Antibody substitutions at the interface with TusB

The target was the sulfurtransferase complex subunit TusB, from Pseudomonadota.

Target sequence: MTLHLLSRMIETREVAALLNATLRPGDTCLFIQSGVYLAVNNRFGELFSSPVSETVNFRALADHVSARGLSDLLAPKIHTIDYTEFVTLSAENDKCITW

Starting antibody Fv, with heavy (HC) and light (LC) chains each numbered sequentially: VH: QVQLVQSGAEVKKPGSSVKVSCKASGGSISDSFISWVRQAPGQGLEWMGWIFRLIDRTNYAQKFQGRVIITADESSNTAYMELNSLKSEDTAVYYCAKGPGYFIGSPSSSGDERSDIWGQGTMVTVSS VL: DIVLTQTPLSLPVSLGDQASISCRSSQSLVNSRGNTFLHWYLQKPGQSPKLLIYKVSNRASGVPDRFSGSGSGTDFTLKISRVEAEDLGVYFCSQDLRGLESTFGAGTKLELK

Folding the sequences together gives this model.
């Protein structure tokens, strides 16, 4: 399984297409830093509309979400995690890709 | 072809401090765990702590809490470990390592996804 | 605190022998999702340690298939089917079950008789 760290806004269709082509069932996408803006409902739906996204786990780092005032704006599929859960998640995956 | 290159050997007096550097090339210092491990002469490995700069977190082994400071500077792509109040039993080789068995850069990184990267080690000798 | 106990501490071998190294943990290394966080490192003379096996049985990149790991819960074994000269050195087991602290076993020195 792969952990995908989404640390920045995805500003081009090429990067968005590459991300979606790279996702595999059971992977986790974790939104951190300014990447948490991608976890907002309308943007999330636009970015993750492919069938593989139904088999991917979506998480956002709680401290980064609340620091940006986004706690009430997250897409329904997004579950927030704390720092301790992030460390566990990182250790559980075979590899990690930062976008 | 990620590499970690550490600073040179140091000789220190008891009660002083040491700051060891660990410079990365071919990959980022910021998007993985950077761990510090030491090995006293003729002894085993002892984990000291880690930094994950992208999530702004550090963690220290309980034994070193209050004496060790681990930092990273993204502009120089360098991590640092500072150990204070040195004692003779702190004489050891100090290693930095990228990820505790879990390594990933961007999709354009090399194919060493199931491999760790270690610095060459830095000998710190504490003698009166 | 999770303690890892390795046996033997010294393992003299002839080239071509099978070798077996044991690591016992004071606590289960299985997390709530069923992953087991036990790893093996090899430190060759004069070198930094390198990851050999991760999560019990997965070989790191470039590790030959003569190395195999097995075990469950608290009892783990590293086997070398045919020892070669390049395999000599000190083998450490390691755990990072909670991702917050790592611990190492004391090491097993694989050396020629």
């Amino acid at each position: 399984m792969t952990l995908h760290l989404l640390s920045r806004m995805i500003e081009t269709r090429e990067v968005a297409a590459l991300l979606n082509a790279t996702l595999r069932p059971g992977d986790t996408c974790l939104f951190i830093q300014s990447g948490v803006y991608l976890a907002v409902n309308n943007r999330f739906g636009e970015l993750f509309s492919s069938p593989v996204s139904e088999t991917v786990n979506f998480r956002a780092l709680a401290d980064h979400v609340s620091a940006r005032g986004l706690s009430d704006l997250l897409a329904p599929k997004i579950h927030t995690i704390d720092y301790t859960e992030f460390v566990t998640l990182s250790a559980e995956n075979d590899k990690c890709i930062t976008w | 072809q990620v590499q970690l290159v550490q600073s040179g050997a140091e000789v220190k007096k008891p009660g002083s401090s040491v700051k060891v550097s660990c410079k990365a090339s071919g990959g980022s210092i910021s998007d993985s765990f950077i761990s510090w491990v030491r090995q006293a002469p003729g002894q085993g490995l002892e984990w000291m702590g880690w930094i994950f700069r992208l999530i702004d977190r550090t963690n220290y082994a309980q034994k070193f809490q209050g004496r060790v400071i681990i930092t990273a500077d993204e502009s120089s792509n360098t991590a640092y470990m500072e150990l204070n109040s040195l004692k003779s039993e702190d004489t050891a080789v100090y290693y930095c390592a990228k990820g505790p068995g879990y390594f990933i850069g961007s999709p354009s990184s090399s194919g060493d996804e199931r491999s760790d990267i270690w610095g060459q080690g830095t000998m710190v000798t504490v003698s009166s | 605190d999770i303690v890892l106990t390795q046996t033997p501490l010294s393992l003299p071998v002839s080239l071509g022998d099978q070798a077996s190294i044991s690591c016992r943990s004071s606590q289960s290394l299985v997390n709530s999702r069923g992953n087991t966080f036990l790893h093996w490192y090899l430190q060759k003379p004069g070198q930094s340690p390198k990851l050999l096996i991760y999560k019990v049985s997965n070989r790191a990149s470039g590790v030959p298939d003569r190395f195999s790991g097995s075990g469950s819960g608290t009892d783990f074994t590293l086997k070398i089917s045919r020892v070669e000269a390049e395999d000599l050195g000190v083998y450490f087991c390691s755990q990072d079950l909670r991702g917050l602290e790592s611990t190492f076993g004391a090491g097993t020195k694989l050396e020629l008789k």

All structures and outcomes below came from a model that predicts a complex and scores its interface, and none was confirmed by experiment.

1. The first design combined HC G101E, HC G105A and LC L100R. HC G101 had no consistent contact, HC G105 grazed target I97 and T98, and LC L100 lay against target Y83 and V87. The design scored above the start and became the reference, the basis for further substitutions. LC R100 kept the V87 contact, HC A105 brushed target C96 and I97, and HC E101 found no steady partner. HC D56 gained a hydrogen bond to target H64, while HC Y102 loosened from target A91. This comparison alone could not credit any one substitution.

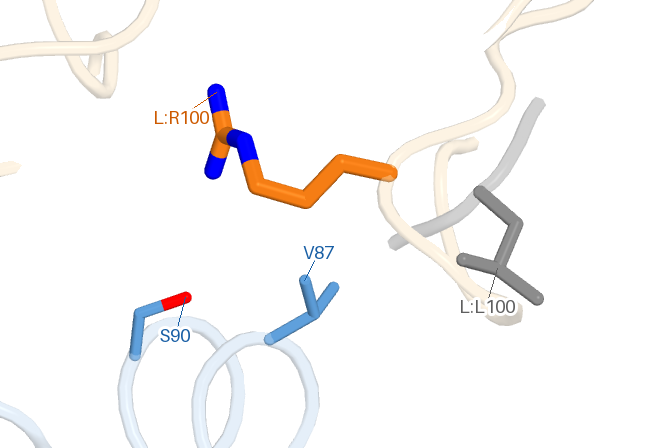
LC L100R near target V87 and S90, with the old binder laid onto the new pose, the old side chain gray, the new one orange and target residues blue. Only one of the repeated predictions is pictured each time, with dashes for its possible hydrogen bonds; the description keeps to bonds found in a majority of the models.

2. LC R100L restored leucine where arginine had rested on target V87. The design ranked far lower than the reference, and the model could not place the antibody with confidence. This isolated the arginine as important in this background, perhaps because it offers a polar tip as well as a long stem for packing.

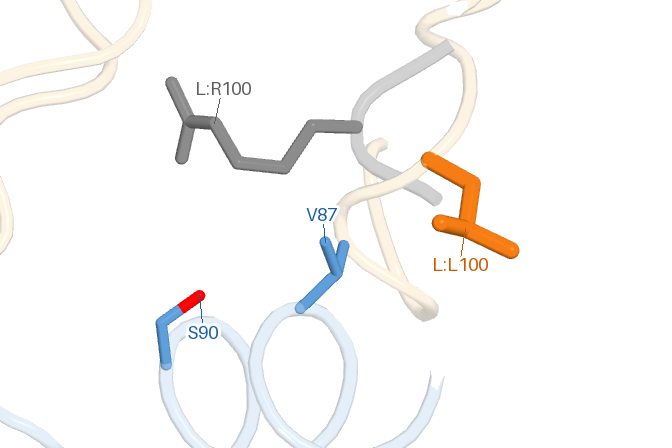
LC R100L beside target V87 and S90.

3. HC I55T replaced an isoleucine that lay against target L61 and F86. The calculation strongly disfavored it, and no reliable pose emerged. Threonine is shorter and carries a hydroxyl group, so it was probably a poor match for these two hydrophobic side chains.

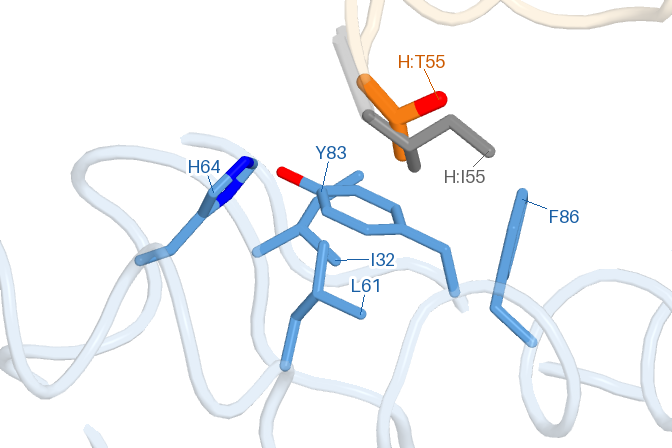
HC I55T among target I32, L61, H64, Y83 and F86.

4. HC L54I, HC R114L and LC K55D were made together. HC L54 had touched target I32 and Q33, with a backbone hydrogen bond to Q33, while HC R114 and LC K55 had hydrogen-bonded to the backbone of target D94 and N93, respectively. The design scored far below the reference, and its pose was uncertain. Losing both basic hydrogen-bond donors was a plausible cause, but so was moving the side-chain branch at HC 54.

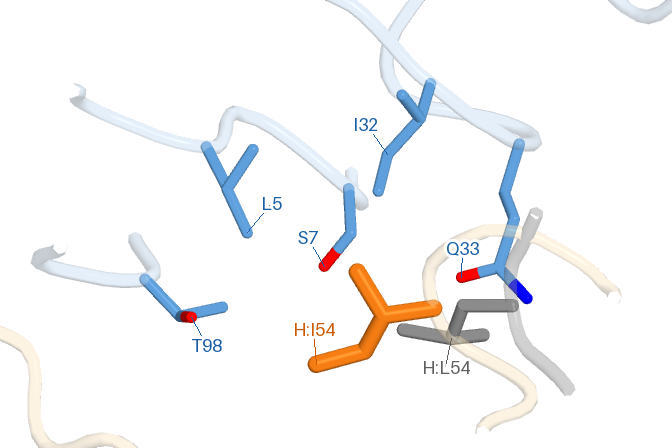
HC L54I with target L5, S7, I32, Q33 and T98.

5. This design carried HC D31E, HC Y102F and LC G99N. HC D31 had lacked a steady partner, HC Y102 had skimmed target S90, A91 and D94, and LC G99 had just reached target V87. The modelled interface improved greatly, and the design became the reference. HC E31 now met target T98, HC F102 lay against target C96, and LC N99 brushed target T84 and V87. Backbone-to-backbone hydrogen bonds joined HC E101 to target C96, and HC F103 to target C96 and T98. This pairing with the target's terminal strand probably outweighed the loss of contacts between HC D56 and target H64 and between HC P107 and target W99, though no single substitution could be credited.

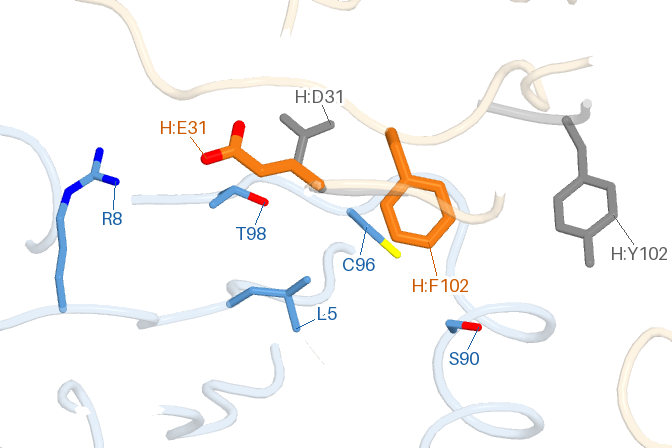
HC Y102F and HC D31E near target L5, R8, S90, C96 and T98, with the old binder laid onto the new pose.

6. HC R57Q changed an arginine that formed a salt bridge with target D63 and leaned on target Y83. The design was superior by the score and took over as the reference. Glutamine kept the Y83 contact without the salt bridge, and HC I55 now also reached Y83. The charge pair was apparently dispensable, and the smaller residue may have let the loop settle closer.

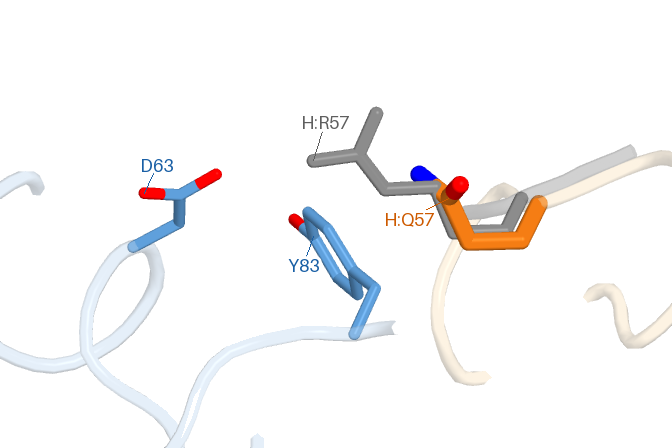
HC R57Q beside target D63 and Y83.

7. HC G99N and HC I104A altered the third HC binding loop, where G99 had no regular target contact and I104 only grazed target T98. The design ranked higher and was carried forward as the reference. HC N99 still had no steady partner, HC A104 lightly touched target I97 and T98, and HC D56 regained its hydrogen bond to target H64. The direct contacts explained little, so an effect on loop shape was possible.

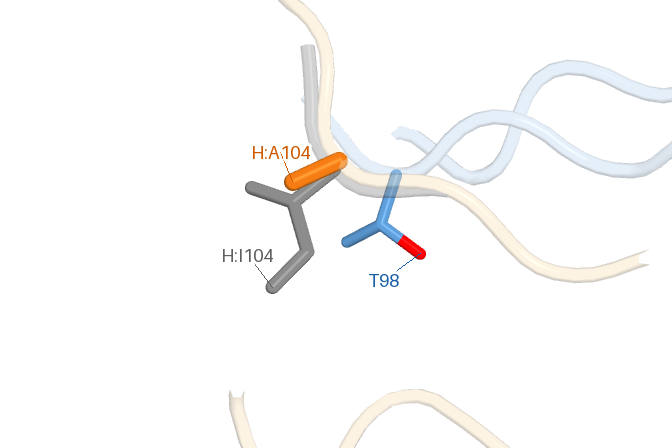
HC I104A next to target T98.

8. HC L54Y, HC I55F and HC A105K each enlarged a side chain. HC L54 had contacted target S7, I32 and Q33, and HC I55 target L61 and F86. HC A105 had rested on target W99 and shared a backbone hydrogen bond with target T98. The modelled interface deteriorated sharply. In a shifted pose, HC F55 reached additional target residues, I32, H64 and Y83, but HC Y54 kept only its packing against target Q33, and HC K105 scarcely met T98. The bond from HC E101 to target C96 was among the other losses. The added bulk probably displaced the loops.

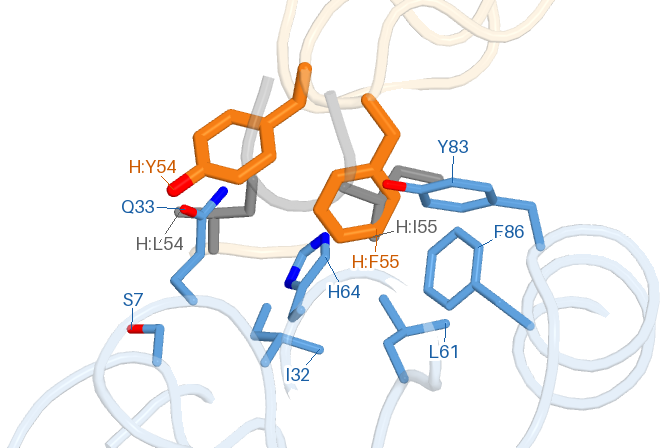
HC I55F and HC L54Y among target S7, I32, Q33, L61, H64, Y83 and F86.

9. HC A105V changed only the alanine that bonded to the backbone of target T98 and touched target W99. The design scored below the reference. Valine preserved both interactions, so the contacts did not explain the drop, although a branched side chain may fit this spot less comfortably.

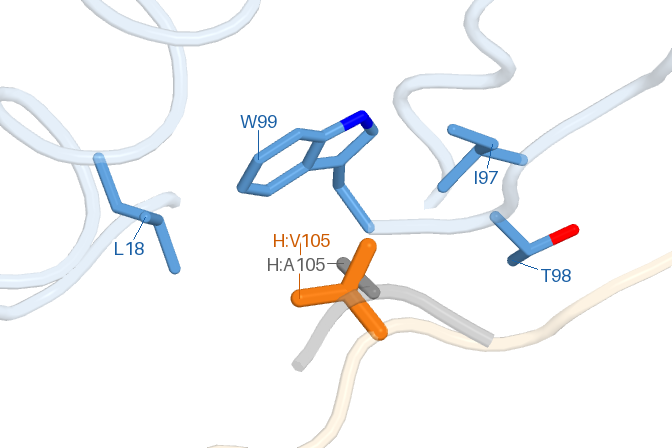
HC A105V with target L18, I97, T98 and W99.

10. HC F103N was paired with HC A105R. The phenylalanine had lain along target K95 and made backbone hydrogen bonds with target C96 and T98, while the alanine had engaged target T98 and W99. The pair was heavily disfavored by the calculation. Neither new residue held a steady contact, and HC D56 lost target H64. These polar side chains may have destabilized the loop conformation needed for strand pairing, since even backbone bonds can depend on side-chain choice.

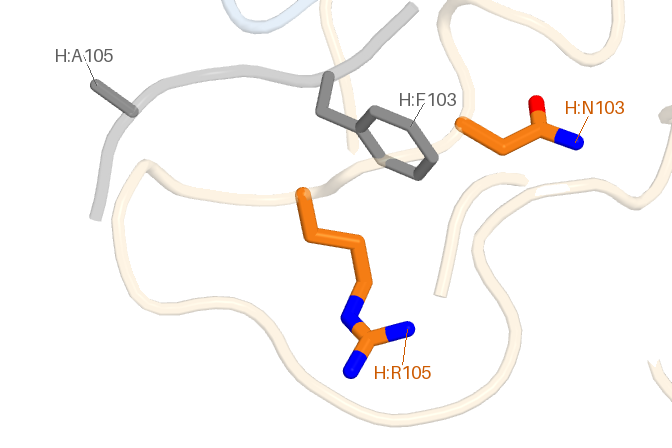
HC A105R and HC F103N, with the old binder laid onto the new pose and no target residue close enough to draw.

11. HC F103W came with LC R100T. HC F103 had contacted target K95, C96 and T98, and LC R100 had lain across target V87 and A91 while hydrogen-bonding to both the backbone and side chain of target S90. The design was far inferior by the score. Tryptophan retained the strand contacts, but threonine had no steady partner, and HC F33 left target F86 and V87. Although LC R98 took over the S90 bonds, losing LC R100 was the likelier cause, in line with design 2.

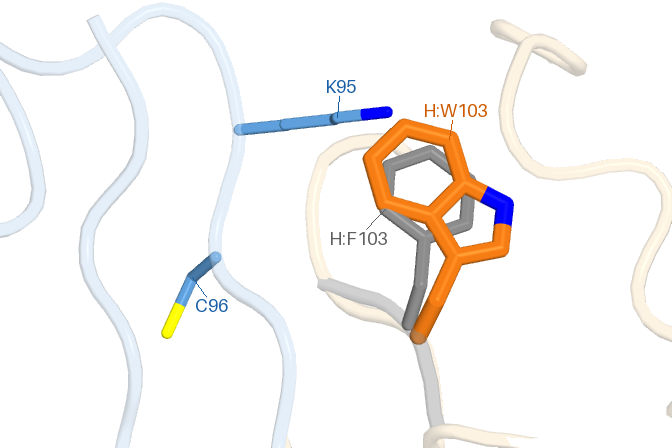
HC F103W beside target K95 and C96.

12. HC F103I and HC A105L changed two residues paired with the target strand, and LC R100S replaced the arginine on target V87, S90 and A91. This combination ranked much lower than the reference. HC L105 made backbone bonds with target C96 and T98, but HC I103 only brushed C96, HC E101 lost its bond there, and LC S100 had no consistent contact. Rearranged strand pairing and the short reach of serine could both have contributed.

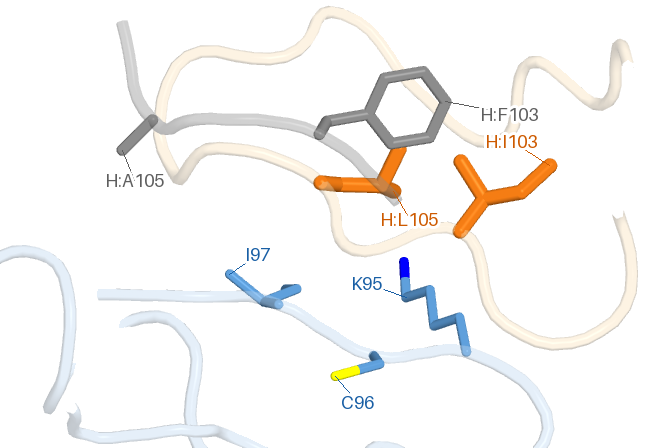
HC A105L and HC F103I near target K95, C96 and I97, with the old binder laid onto the new pose.

13. HC F33W and HC F103P replaced two phenylalanines, the first on target F86 and V87 and the second on target K95, C96 and T98. The design scored far below the reference. HC W33 kept its partners, whereas HC P103 rested on C96 without either backbone bond, and LC N31 lost its hydrogen bond to target E92. Proline lacks a backbone NH, which probably hindered strand pairing, though a cost from tryptophan could not be excluded.

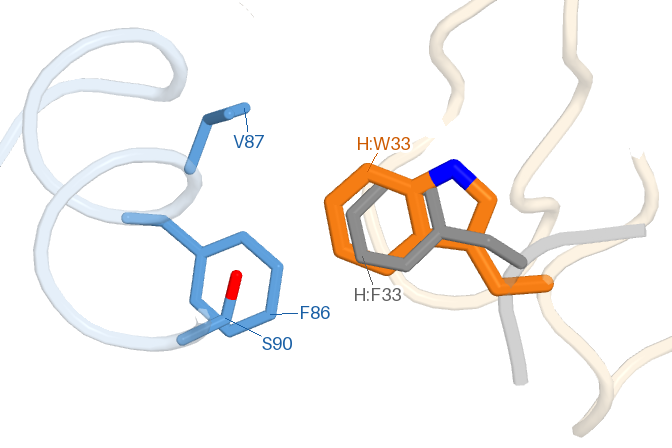
HC F33W with target F86, V87 and S90.

14. HC F33Y, HC F102L and LC N35R were introduced together. HC F33 had contacted target F86 and V87, HC F102 had touched target C96, and LC N35 had skimmed target E92. The modelled interface deteriorated greatly. HC Y33 switched to target S90 and hydrogen-bonded to it, HC L102 stayed on C96, and LC R35 formed a salt bridge with target D94. However, HC D56, E101 and F103 lost their contacts with target H64, C96 and K95, respectively. The new polar interactions apparently did not make up for the lost packing and pairing.

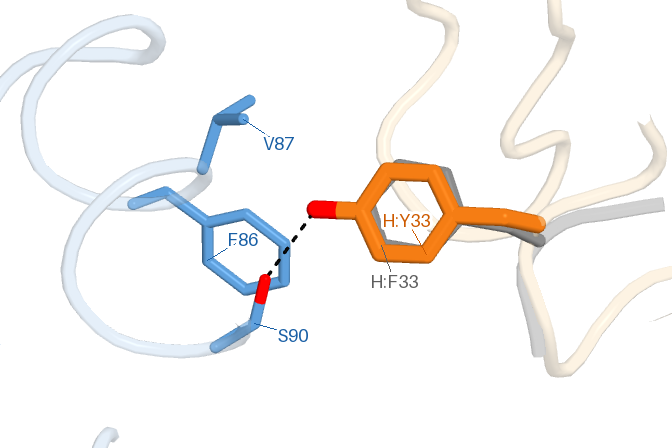
HC F33Y with target F86, V87 and S90.

15. HC E31Y, HC A104P and LC F37Y were combined. HC E31 had rested on target T98, HC A104 had grazed target I97 and T98, and LC F37 had lain against target A91. The calculation strongly disfavored the design. All three positions kept their partners, but LC R100 lost its contact with A91 and its bond to the backbone of target S90. That indirect disturbance may have mattered, although it could not be traced to one substitution.

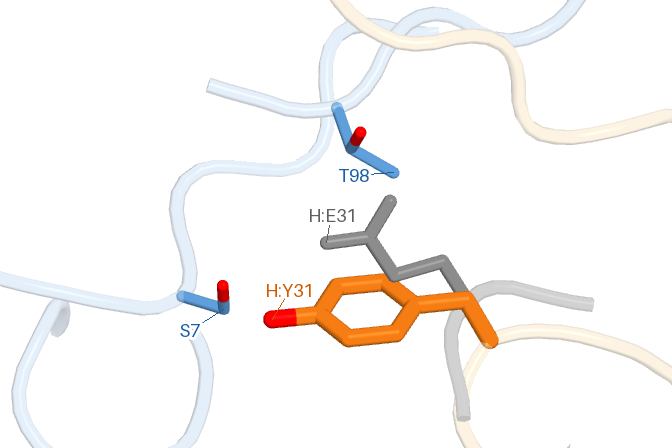
HC E31Y near target S7 and T98.

Design 7 was the best overall, ranking far higher than the start with a confidently predicted interface. It carried HC D31E, R57Q, G99N, G101E, Y102F, I104A and G105A, together with LC G99N and L100R.

Final sequence: VH: QVQLVQSGAEVKKPGSSVKVSCKASGGSISESFISWVRQAPGQGLEWMGWIFRLIDQTNYAQKFQGRVIITADESSNTAYMELNSLKSEDTAVYYCAKNPEFFAASPSSSGDERSDIWGQGTMVTVSS VL: DIVLTQTPLSLPVSLGDQASISCRSSQSLVNSRGNTFLHWYLQKPGQSPKLLIYKVSNRASGVPDRFSGSGSGTDFTLKISRVEAEDLGVYFCSQDLRNRESTFGAGTKLELK

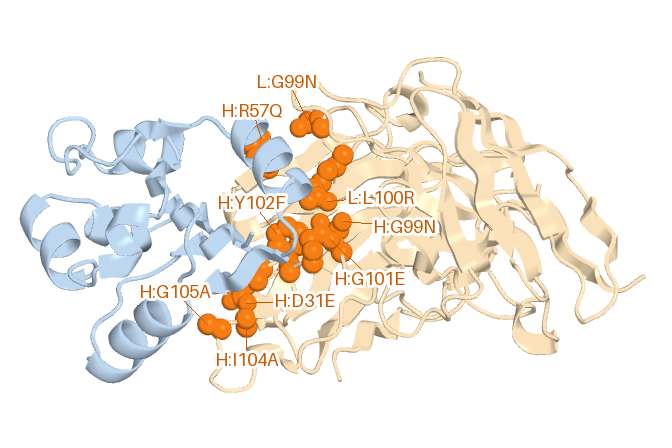
The whole final complex, with the target pale blue, the binder pale orange and the side chains that differ from the start shown as orange spheres.

The predictions favored a binder that paired its backbone with the target strand at C96 and T98, through HC 101, 103 and 105. The best arrangement had phenylalanines at HC 102 and 103 and a small alanine at HC 105, against target W99. On the neighboring target helix, they favored arginine at LC 100, spanning V87, S90 and A91. Aromatic HC F33, W50 and F52 covered target F86 and V87, and polar LC N31 and R33 engaged target E92, though none of these was varied alone. In the second HC binding loop, the preferred design had leucine at 54 by target I32 and Q33, hydrophobic isoleucine at 55 on target L61 and F86, and neutral glutamine at 57 on target Y83.

The predictions argued most directly against leucine at LC 100, threonine at HC 55 and valine at HC 105. Combined substitutions also suggested avoiding aromatic bulk at HC 54 and 55, long side chains at HC 105, asparagine, isoleucine or proline at HC 103, and removal of the donors HC R114 and LC K55. A salt bridge was no guarantee of stronger predicted binding.